Mutating an antibody against a putative N-acetyltransferase

The target is a putative N-acetyltransferase from Carnobacteriaceae: MKIIETRDAQLMAKLGHVMQEKHKEMYPDFFKPYDEKAILHYFQEIFKNPKQQVFLWMDDQQESEQIAAYLWLEEEAIAETVYRYGYTRLYLHHILIMPAYQGKGLSKELLAFADNFAKERGISQLELHYWSDNVRAKRVYQQLGYEVYTEVAYKQL

The starting antibody Fv, numbered sequentially along each chain, is: VH: QVQLQQSGPELVRPGASVKISCKASGYNLIFYDMNWVKQRPGQGLEWIGWIRLRDGNTKYNEKFKGKATLTVDKSSSTAFMQLSSLTSEDSAVYFCATERYGRIAYWGQGTTVTVSS VL: DIVMTQAAFSNPVTLGTSASISCRSSKSNNKDFYIHLFYWYLQRPGQSPQLLIYRATDRFSGVPDRFSGSGSGTDFALRISRVEAEDVGVYYCGQTTVLSTTFGTGTKLELK

Here is the predicted structure of the unmutated complex.
């Protein structure tokens, strides 16, 4: 697949339909319904920072211009606090694989791309979040060398 | 800091074939496509095709199907273009250029191919 | 299938003045697609093409801010403020889809 960087907030808003519908279905207590205009404005703000980058995987096997996946990355300087050292990380905000392209090993390709992207920039630490019950994502990340170093616990009263 | 080094000039006879190399250095190229571009003397740029370095997949401009063949040696980070059945119309400078993130940004120095009788 | 049309010559310019180069893309088989990557290149005499602008408006690393790109759809322009002697050469627009790349016909920038 061809890998293309985009800064098109309107495109990200359209792609957000797939992401947000899946999130709302899986975690309805945490995710709002899809709102194209809100997502558009959100990515307009995100793309003011050149360290916020989105990469598309485009299907190039036929005359089709289908988006198969996207990866949203941020190079982020985490400020030192009175308690913790500062550091620089590459943060993986979104890893989205379109339904028609799932089950084909594409997530491993996106994660390998992130490793290479970080190495090229001298960044040694990659971070992401995943839901604790997402066993498939957990397995993929562990196979690729991610280790859990913190957990967020939830309690509803 | 990507550098593309192309093979030297070629003088060839009509009907022969020629193979041009393009060696890449400066970073890991597995996620990039190598593009090839033709420029005849005093003329514009004409896209030939690309080869994806990680899997060897290719796409050709229809005009160059059967004329150009693109290959890659991943271990040496070297892309190749073979031009077959050469005619005077194939006399040109040929460039390789990397495509990264949808940007054709880094170009080789060009390889001059001269087809003469 | 895409044809990128440019005038063969710009109006000759005086050093330190501005120049504008236009490019028009034909209708594409990529109708209603959201991925159209548009570029500007400079080729100085005897040199390889050099990327100036990508995504229609973004300057490539190391490109002076006197170069700016504009346009959308099928009509695009490159503006050069305060033209310098090193800006002389042929300017090509380019358009990339996921499948192919097309270059414009080239516009030669000349000094008076």
């Amino acid at each position: 697949m061809k890998i293309i960087e985009t800064r098109d907030a309107q495109l990200m808003a359209k792609l957000g339909h797939v992401m947000q519908e899946k999130h709302k279905e899986m975690y309805p207590d945490f995710f709002k319904p899809y709102d194209e205009k809100a997502i558009l404005h959100y990515f307009q703000e995100i793309f003011k920072n050149p360290k916020q980058q989105v990469f598309l995987w485009m299907d190039d096997q036929q005359e089709s211009e289908q988006i198969a996946a996207y990866l949203w990355l941020e190079e982020e300087a985490i400020a030192e606090t009175v308690y913790r050292y500062g550091y620089t990380r590459l943060y993986l905000h979104h890893i989205l694989i379109m339904p028609a392209y799932q089950g084909k090993g594409l997530s491993k390709e996106l994660l390998a791309f992130a490793d290479n992207f970080a190495k090229e920039r001298g960044i040694s630490q990659l971070e992401l979040h995943y839901w604790s019950d997402n066993v498939r994502a957990k397995r993929v990340y562990q196979q690729l060398g991610y280790e859990v170093y913190t957990e967020v616990a939830y309690k509803q009263l | 800091q990507v550098q593309l080094q192309q093979s030297g000039p070629e003088l060839v006879r009509p009907g022969a074939s020629v193979k041009i190399s393009c060696k890449a250095s400066g970073y890991n190229l597995i996620f990039y496509d190598m593009n090839w571009v033709k420029q005849r003397p005093g003329q514009g740029l004409e896209w030939i095709g690309w080869i994806r370095l990680r899997d060897g997949n290719t796409k050709y401009n229809e005009k160059f199907k059967g004329k150009a063949t693109l290959t890659v040696d991943k271990s040496s980070s070297t892309a190749f273009m073979q031009l077959s059945s050469l005619t005077s119309e194939d006399s040109a400078v040929y460039f390789c250029a990397t495509e990264r993130y949808g940007r054709i940004a880094y170009w080789g120095q060009g390889t001059t191919v001269t087809v003469s009788s | 299938d895409i044809v990128m049309t440019q005038a063969a010559f710009s109006n000759p310019v005086t050093l330190g003045t501005s120049a504008s180069i236009s490019c028009r893309s034909s209708k594409s088989n990529n109708k209603d697609f959201y991925i159209h990557l548009f570029y500007w290149y400079l080729q100085r005499p005897g040199q390889s093409p050099q990327l100036l602008i990508y995504r229609a408006t973004d300057r490539f690393s190391g490109v002076p801010d006197r170069f700016s790109g504009s346009g959308s759809g099928t009509d695009f322009a490159l503006r050069i403020s305060r033209v310098e002697a090193e800006d002389v050469g042929v300017y090509y627009c380019g358009q990339t889809t996921v499948l192919s790349t097309t270059f414009g016909t080239g516009t030669k920038l000349e000094l008076k």

All structures and changes in binding described here are computed, not measured.

The first mutant has histidine in place of light-chain Phe33, glutamate in place of light-chain Thr96 and lysine in place of light-chain Leu99. Phe33 rests against target Glu65, Leu99 against target Asp60 and Glu63, and Thr96 has no stable contact. Predicted affinity falls, so the starting design remains the parent sequence. Glu96 and Lys99 form salt bridges with target Lys2 and Glu63, but His33 loses contact. Exposed charge pairs may not repay the lost packing.

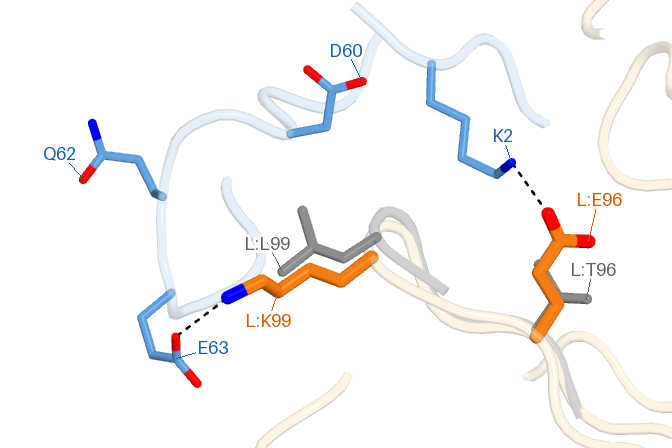
Light-chain Lys99 and Glu96 (orange) replace Leu99 and Thr96 (gray) near target Lys2, Asp60 and Glu63 (blue). The close-ups each come from a single predicted structure, whose polar contacts are dashed; the text goes by what most predictions agree on, which may be fewer bonds.

Next, tryptophan replaces heavy-chain Tyr101, which packs against target Phe55 and Phe113 and shares a backbone hydrogen bond with Glu5. Phenylalanine also replaces light-chain Leu99, beside target Asp60 and Glu63. This mutant is superior by the score and becomes the parent sequence. Trp101 keeps tyrosine's contacts and reaches target Phe117, while Phe99 lies along target Asp60, Gln62, Ser64 and Glu65. Both larger side chains probably bury more surface, though their contributions cannot be separated.

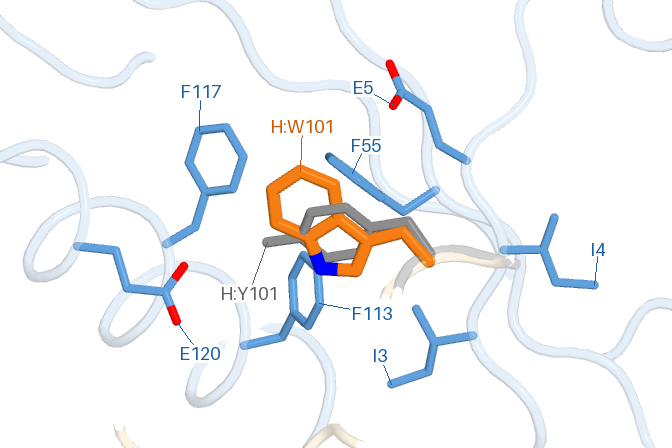
Tryptophan replaces heavy-chain Tyr101 near target Glu5, Phe55, Phe113 and Phe117.

Heavy-chain Arg103, paired with target Glu5, now becomes isoleucine, and light-chain Ile35, touching target Ile4, Met58 and Glu65, becomes phenylalanine. The combination is predicted to be harmful and is dropped. Phe35 reaches additional hydrophobic target residues, including Leu11 and Ile67, but neighboring light-chain Tyr34 loses those two. The ring may merely displace its neighbor, while Ile103 gives up the salt bridge.

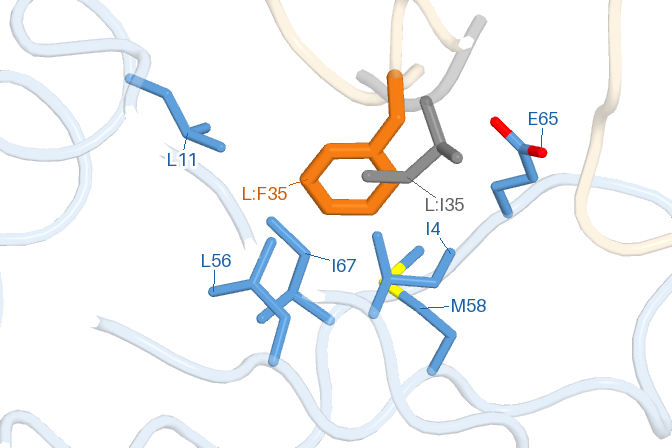
Phenylalanine replaces light-chain Ile35 near target Ile4, Leu11, Met58 and Ile67.

Another mutant returns heavy-chain Trp101 to tyrosine and puts lysine in place of both light-chain Arg55 and Phe99. Trp101 sits among the target's phenylalanines, Arg55 contacts target Glu5 and Arg7, and Phe99 covers the target's Asp60 loop. Predicted affinity falls sharply, and the parent sequence stands. No reliable binding arrangement emerges. Undoing both aromatic gains may contribute, as may the change at Arg55.

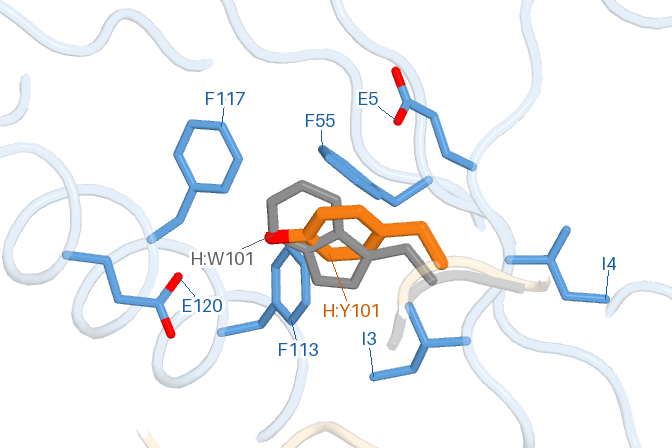
Tyrosine replaces heavy-chain Trp101 near target Phe55, Phe113 and Phe117.

Tyrosine then replaces heavy-chain Arg54, which bonds to target Glu109 and the Met1 backbone. Alongside come aspartate in place of light-chain Thr96, which grazes target Lys2, and tyrosine in place of light-chain Val98, against target Met58, Asp60 and Glu65. The set is predicted to be very damaging and is discarded. Its placement on the target is uncertain, but tyrosine cannot reproduce arginine's salt bridge and may be too bulky for valine's space.

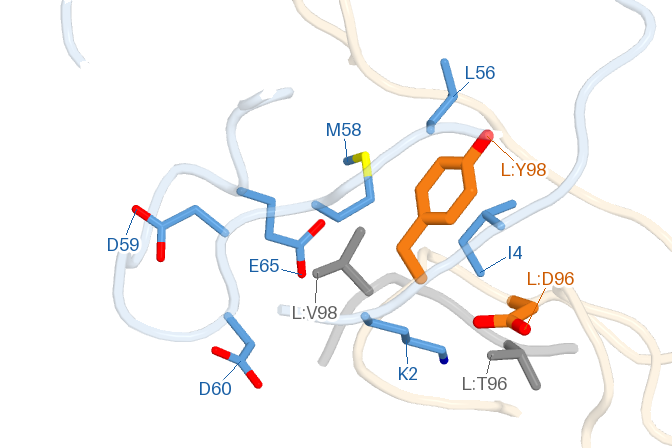
Tyrosine and aspartate replace light-chain Val98 and Thr96 near target Lys2, Met58 and Glu65.

The next mutant has aspartate in place of heavy-chain Glu99, a partner of target Lys2, and leucine in place of light-chain Phe33, against target Glu65. Predicted affinity rises, and both mutations enter the parent sequence. Each new residue keeps its predecessor's contact, while heavy-chain Arg54 and Trp101 now touch target Ile3. The smaller side chains may allow closer seating, though the contacts offer no clear explanation.

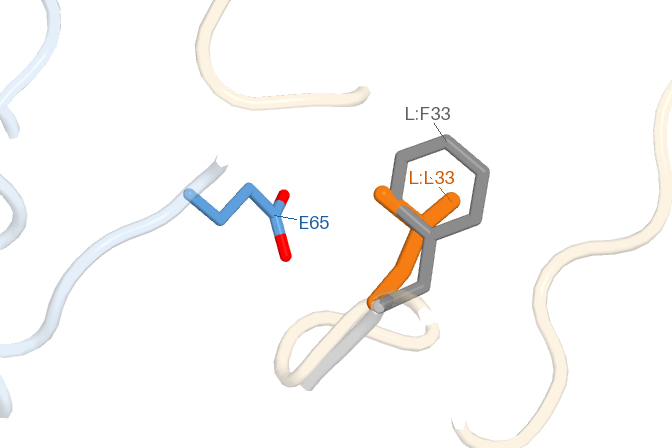
Leucine replaces light-chain Phe33 beside target Glu65.

In the light chain, tyrosine now replaces Leu33, serine replaces Thr97 and leucine replaces Phe99. Leu33 touches target Glu65, Thr97 brushes target Lys2 and Glu65, and Phe99 meets target Glu63 and Ser64. This mutant is inferior by the score and is set aside. Tyr33 moves to target Leu11 and Ile67, Ser97 hydrogen-bonds to target Glu65, and Leu99 touches only target Asp60. Losing the ring at position 99 may outweigh the new contacts.

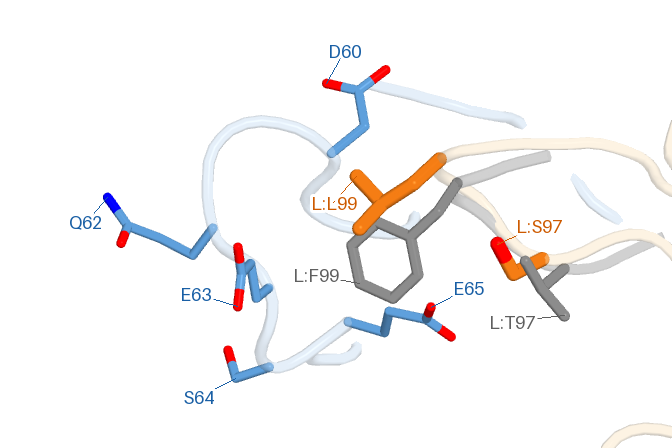
Leucine and serine replace light-chain Phe99 and Thr97 near target Asp60, Ser64 and Glu65.

Tyrosine in place of heavy-chain Arg54 is tried again, with isoleucine in place of light-chain Leu37 and leucine in place of light-chain Val98. Arg54 holds target Met1, Ile3 and Glu109, Leu37 touches target Ile4, and Val98 meets target Lys2, Met58 and Glu65. These mutations are predicted to destabilize the complex greatly, and none is kept. No dependable structure results. Losing Arg54 is a plausible cause, but both Tyr54 mutants also enlarge Val98.

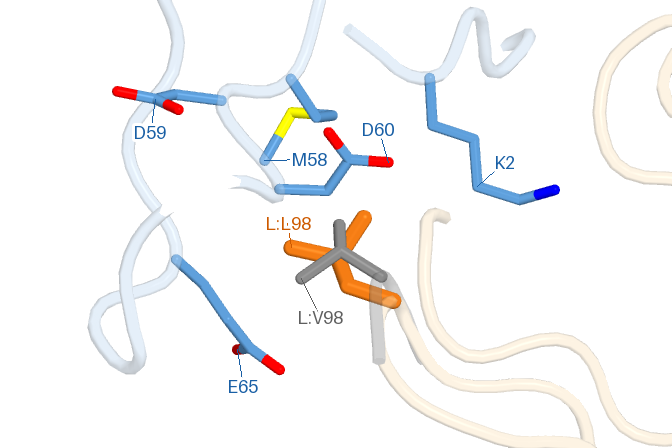
Leucine replaces light-chain Val98 near target Lys2, Met58 and Glu65.

In the heavy chain, glutamine replaces Asn28, and lysine replaces both Phe31 and Arg52. Asn28 skims target Asn116 and Glu120, Phe31 lies on target Ile3, Ala112, Phe113 and Asn116, and Arg52 binds target Met1 and Asp60. Predicted affinity falls steeply, leaving the parent sequence unchanged. The mutant cannot be placed with confidence. Putting a charge on Phe31's largely nonpolar patch is probably costly.

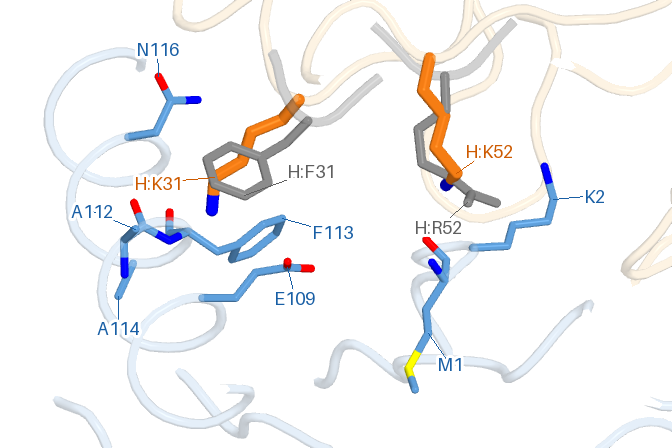
Lysines replace heavy-chain Phe31 and Arg52, overlaid on the parent sequence's pose near target Met1, Ala112 and Phe113.

Methionine is then tried in place of heavy-chain Phe31, on that same patch, with histidine in place of heavy-chain Tyr27, which has no lasting contact. The pair is predicted to be harmful and is not retained. His27 reaches target Glu120, but Met31 keeps only target Phe113 and Asn116. A flexible chain seems to cover this helical surface less well than a flat ring.

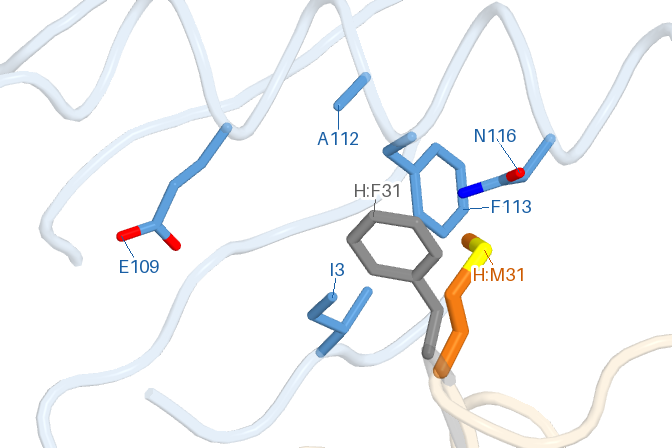
Methionine replaces heavy-chain Phe31 near target Ile3, Ala112, Phe113 and Asn116.

Another heavy-chain mutant has arginine in place of Lys59 and leucine in place of both Arg100 and Gly102. Lys59 bonds to the backbone of target Asp60, Arg100 pairs with target Glu120, and Gly102 lightly touches target Ile3 and Ile4. It is far inferior by the score and is dropped. With no trustworthy structure, the cause is open: a salt bridge partner is gone, and leucine may not fit where glycine does.

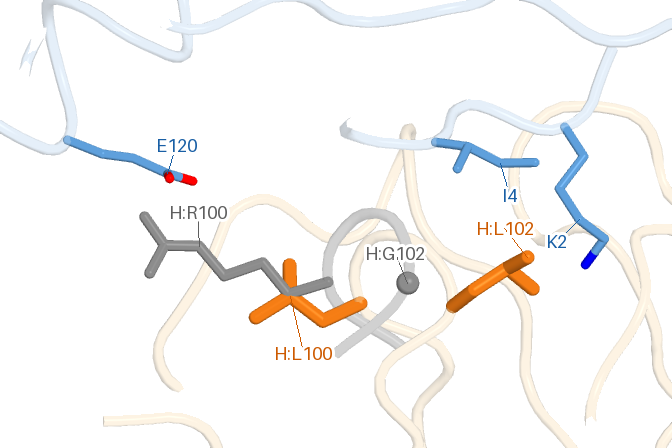
Leucines replace heavy-chain Gly102 and Arg100 near target Lys2, Ile4 and Glu120.

Next come aspartate in place of heavy-chain Asn28, histidine in place of heavy-chain Arg52 and serine in place of light-chain Asp32. Asn28 is at the fringe near target Asn116, Arg52 binds target Met1 and Asp60, and Asp32 makes no regular contact. The set is predicted to be advantageous and becomes the parent sequence. His52 packs against target Met1 and Lys2 and hydrogen-bonds to target Asp60, while Asp28 and Ser32 touch little or nothing. A compact, mostly neutral ring may suit Lys2 better than arginine does, although no mutant isolates this change.

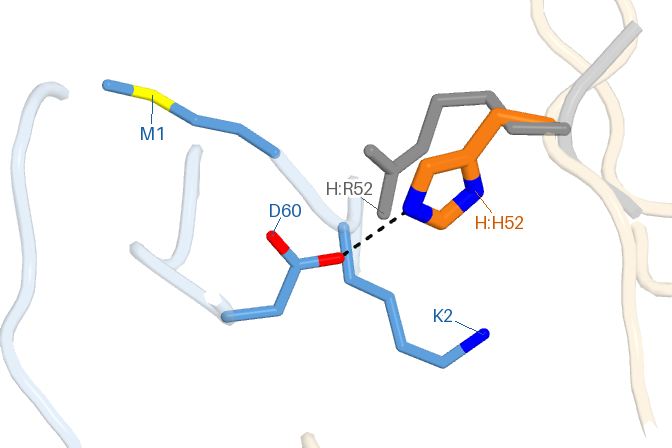
Histidine replaces heavy-chain Arg52 near target Met1, Lys2 and Asp60.

Lysine then replaces that heavy-chain His52, and aspartate replaces heavy-chain Arg100, which pairs with target Glu120 but lies near target Arg121. The mutations are predicted to destabilize the complex and are discarded. Lys52 forms a salt bridge with target Asp60 but leaves Met1 and Lys2. Asp100 finds no partner, and heavy-chain Arg103 loses target Glu5. Relieving repulsion from Arg121 apparently cannot offset these losses.

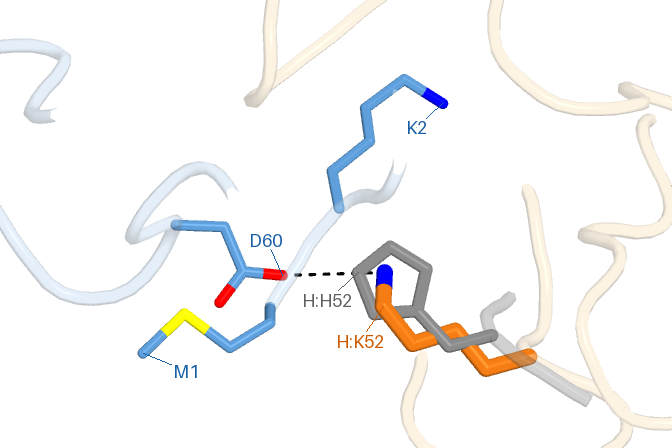
Lysine replaces heavy-chain His52 near target Met1, Lys2 and Asp60.

The following mutant has tyrosine in place of heavy-chain Asp33, which pairs with target Lys2, and alanine in place of light-chain Leu33, against target Glu65. Predicted affinity falls a long way, and the parent sequence stays. The modelled arrangement is unreliable, so either the missing charge or the shortened side chain could be responsible.

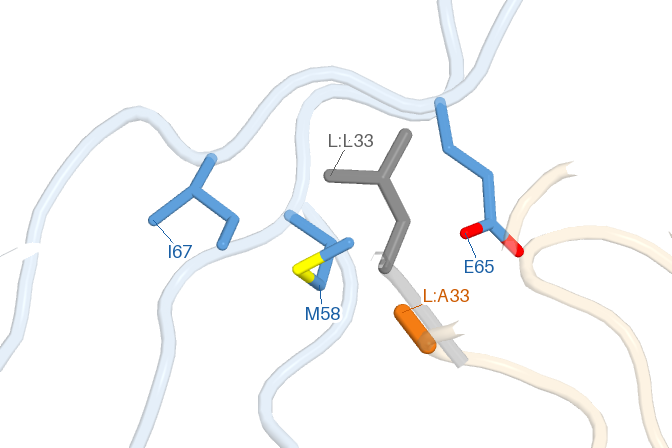
Alanine replaces light-chain Leu33, overlaid on the parent sequence's pose near target Met58, Glu65 and Ile67.

Asparagine is tried in place of the same heavy-chain Asp33, with methionine in place of heavy-chain Phe31, which covers target Ala112, Phe113 and Asn116. This is predicted to be very damaging, and neither mutation is kept. The antibody shifts: Met31 moves to target Ile3 and Glu109, and Asn33 only skims target Met1 and Lys2. Since the earlier Met31 mutant suffers less, losing aspartate's charge probably adds to the harm.

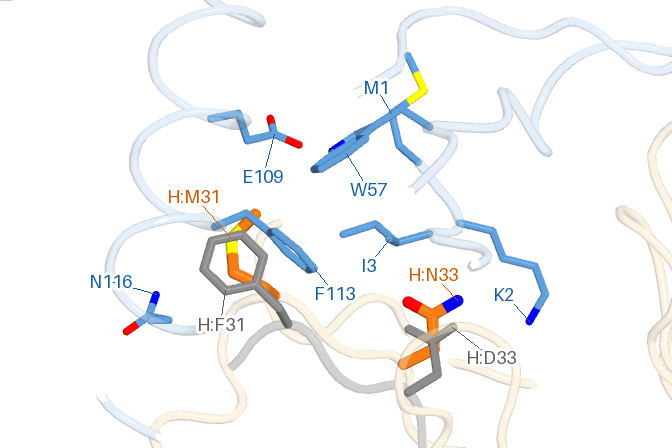
Methionine and asparagine replace heavy-chain Phe31 and Asp33 near target Lys2, Ile3, Glu109 and Phe113.

Tyrosines then replace heavy-chain Asp33, the partner of target Lys2, and heavy-chain Lys59, which touches target Asp60. By the score this mutant is far inferior, and it is not adopted. Tyr33 packs against target Lys2 and hydrogen-bonds to the backbone of target Met1 and Ile3, and Tyr59 bonds to target Asp60. However, heavy-chain His52 loses its contacts, and the Asp33 salt bridge is gone. Every mutant lacking Asp33 fares much worse, suggesting that its charge matters.

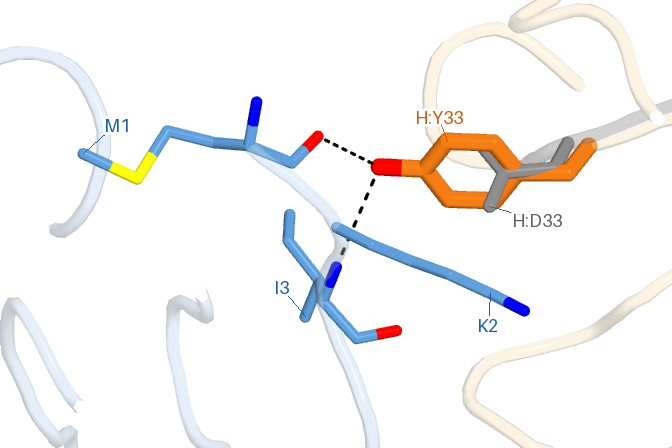
Tyrosine replaces heavy-chain Asp33 near target Met1, Lys2 and Ile3.

The best design carries heavy-chain Asp28, His52, Asp99 and Trp101 and light-chain Ser32, Leu33 and Phe99. It is far superior to the start by the score, and its interface is confidently modelled.

Its sequence is: VH: QVQLQQSGPELVRPGASVKISCKASGYDLIFYDMNWVKQRPGQGLEWIGWIHLRDGNTKYNEKFKGKATLTVDKSSSTAFMQLSSLTSEDSAVYFCATDRWGRIAYWGQGTTVTVSS VL: DIVMTQAAFSNPVTLGTSASISCRSSKSNNKSLYIHLFYWYLQRPGQSPQLLIYRATDRFSGVPDRFSGSGSGTDFALRISRVEAEDVGVYYCGQTTVFSTTFGTGTKLELK

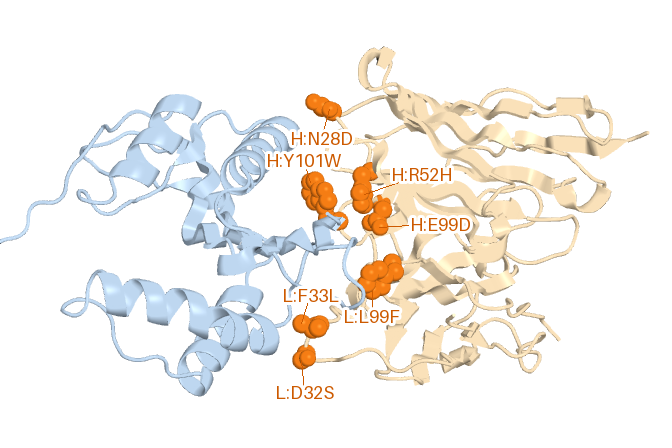
The final complex shows the target in pale blue, the antibody in pale orange and the side chains that differ from the start as orange spheres.

The predictions favor surrounding target Lys2 with short acidic side chains at heavy-chain 33 and 99 and histidine at heavy-chain 52. They favor aromatic rings on the target's hydrophobic surface around Phe113, with phenylalanine at heavy-chain 31 and tryptophan at 101. Arginines at heavy-chain 54, 100 and 103 complement target Glu109, Glu120 and Glu5. Along the target's loop from Asp60 to Glu65, they favor light-chain Leu33, a small Val98 and an aromatic Phe99.

Because every mutant combines mutations, these preferences are inferences. They argue against removing heavy-chain Asp33 or those arginines, trading the rings for lysine or flexible chains, and adding bulk at light-chain 98 or heavy-chain 102.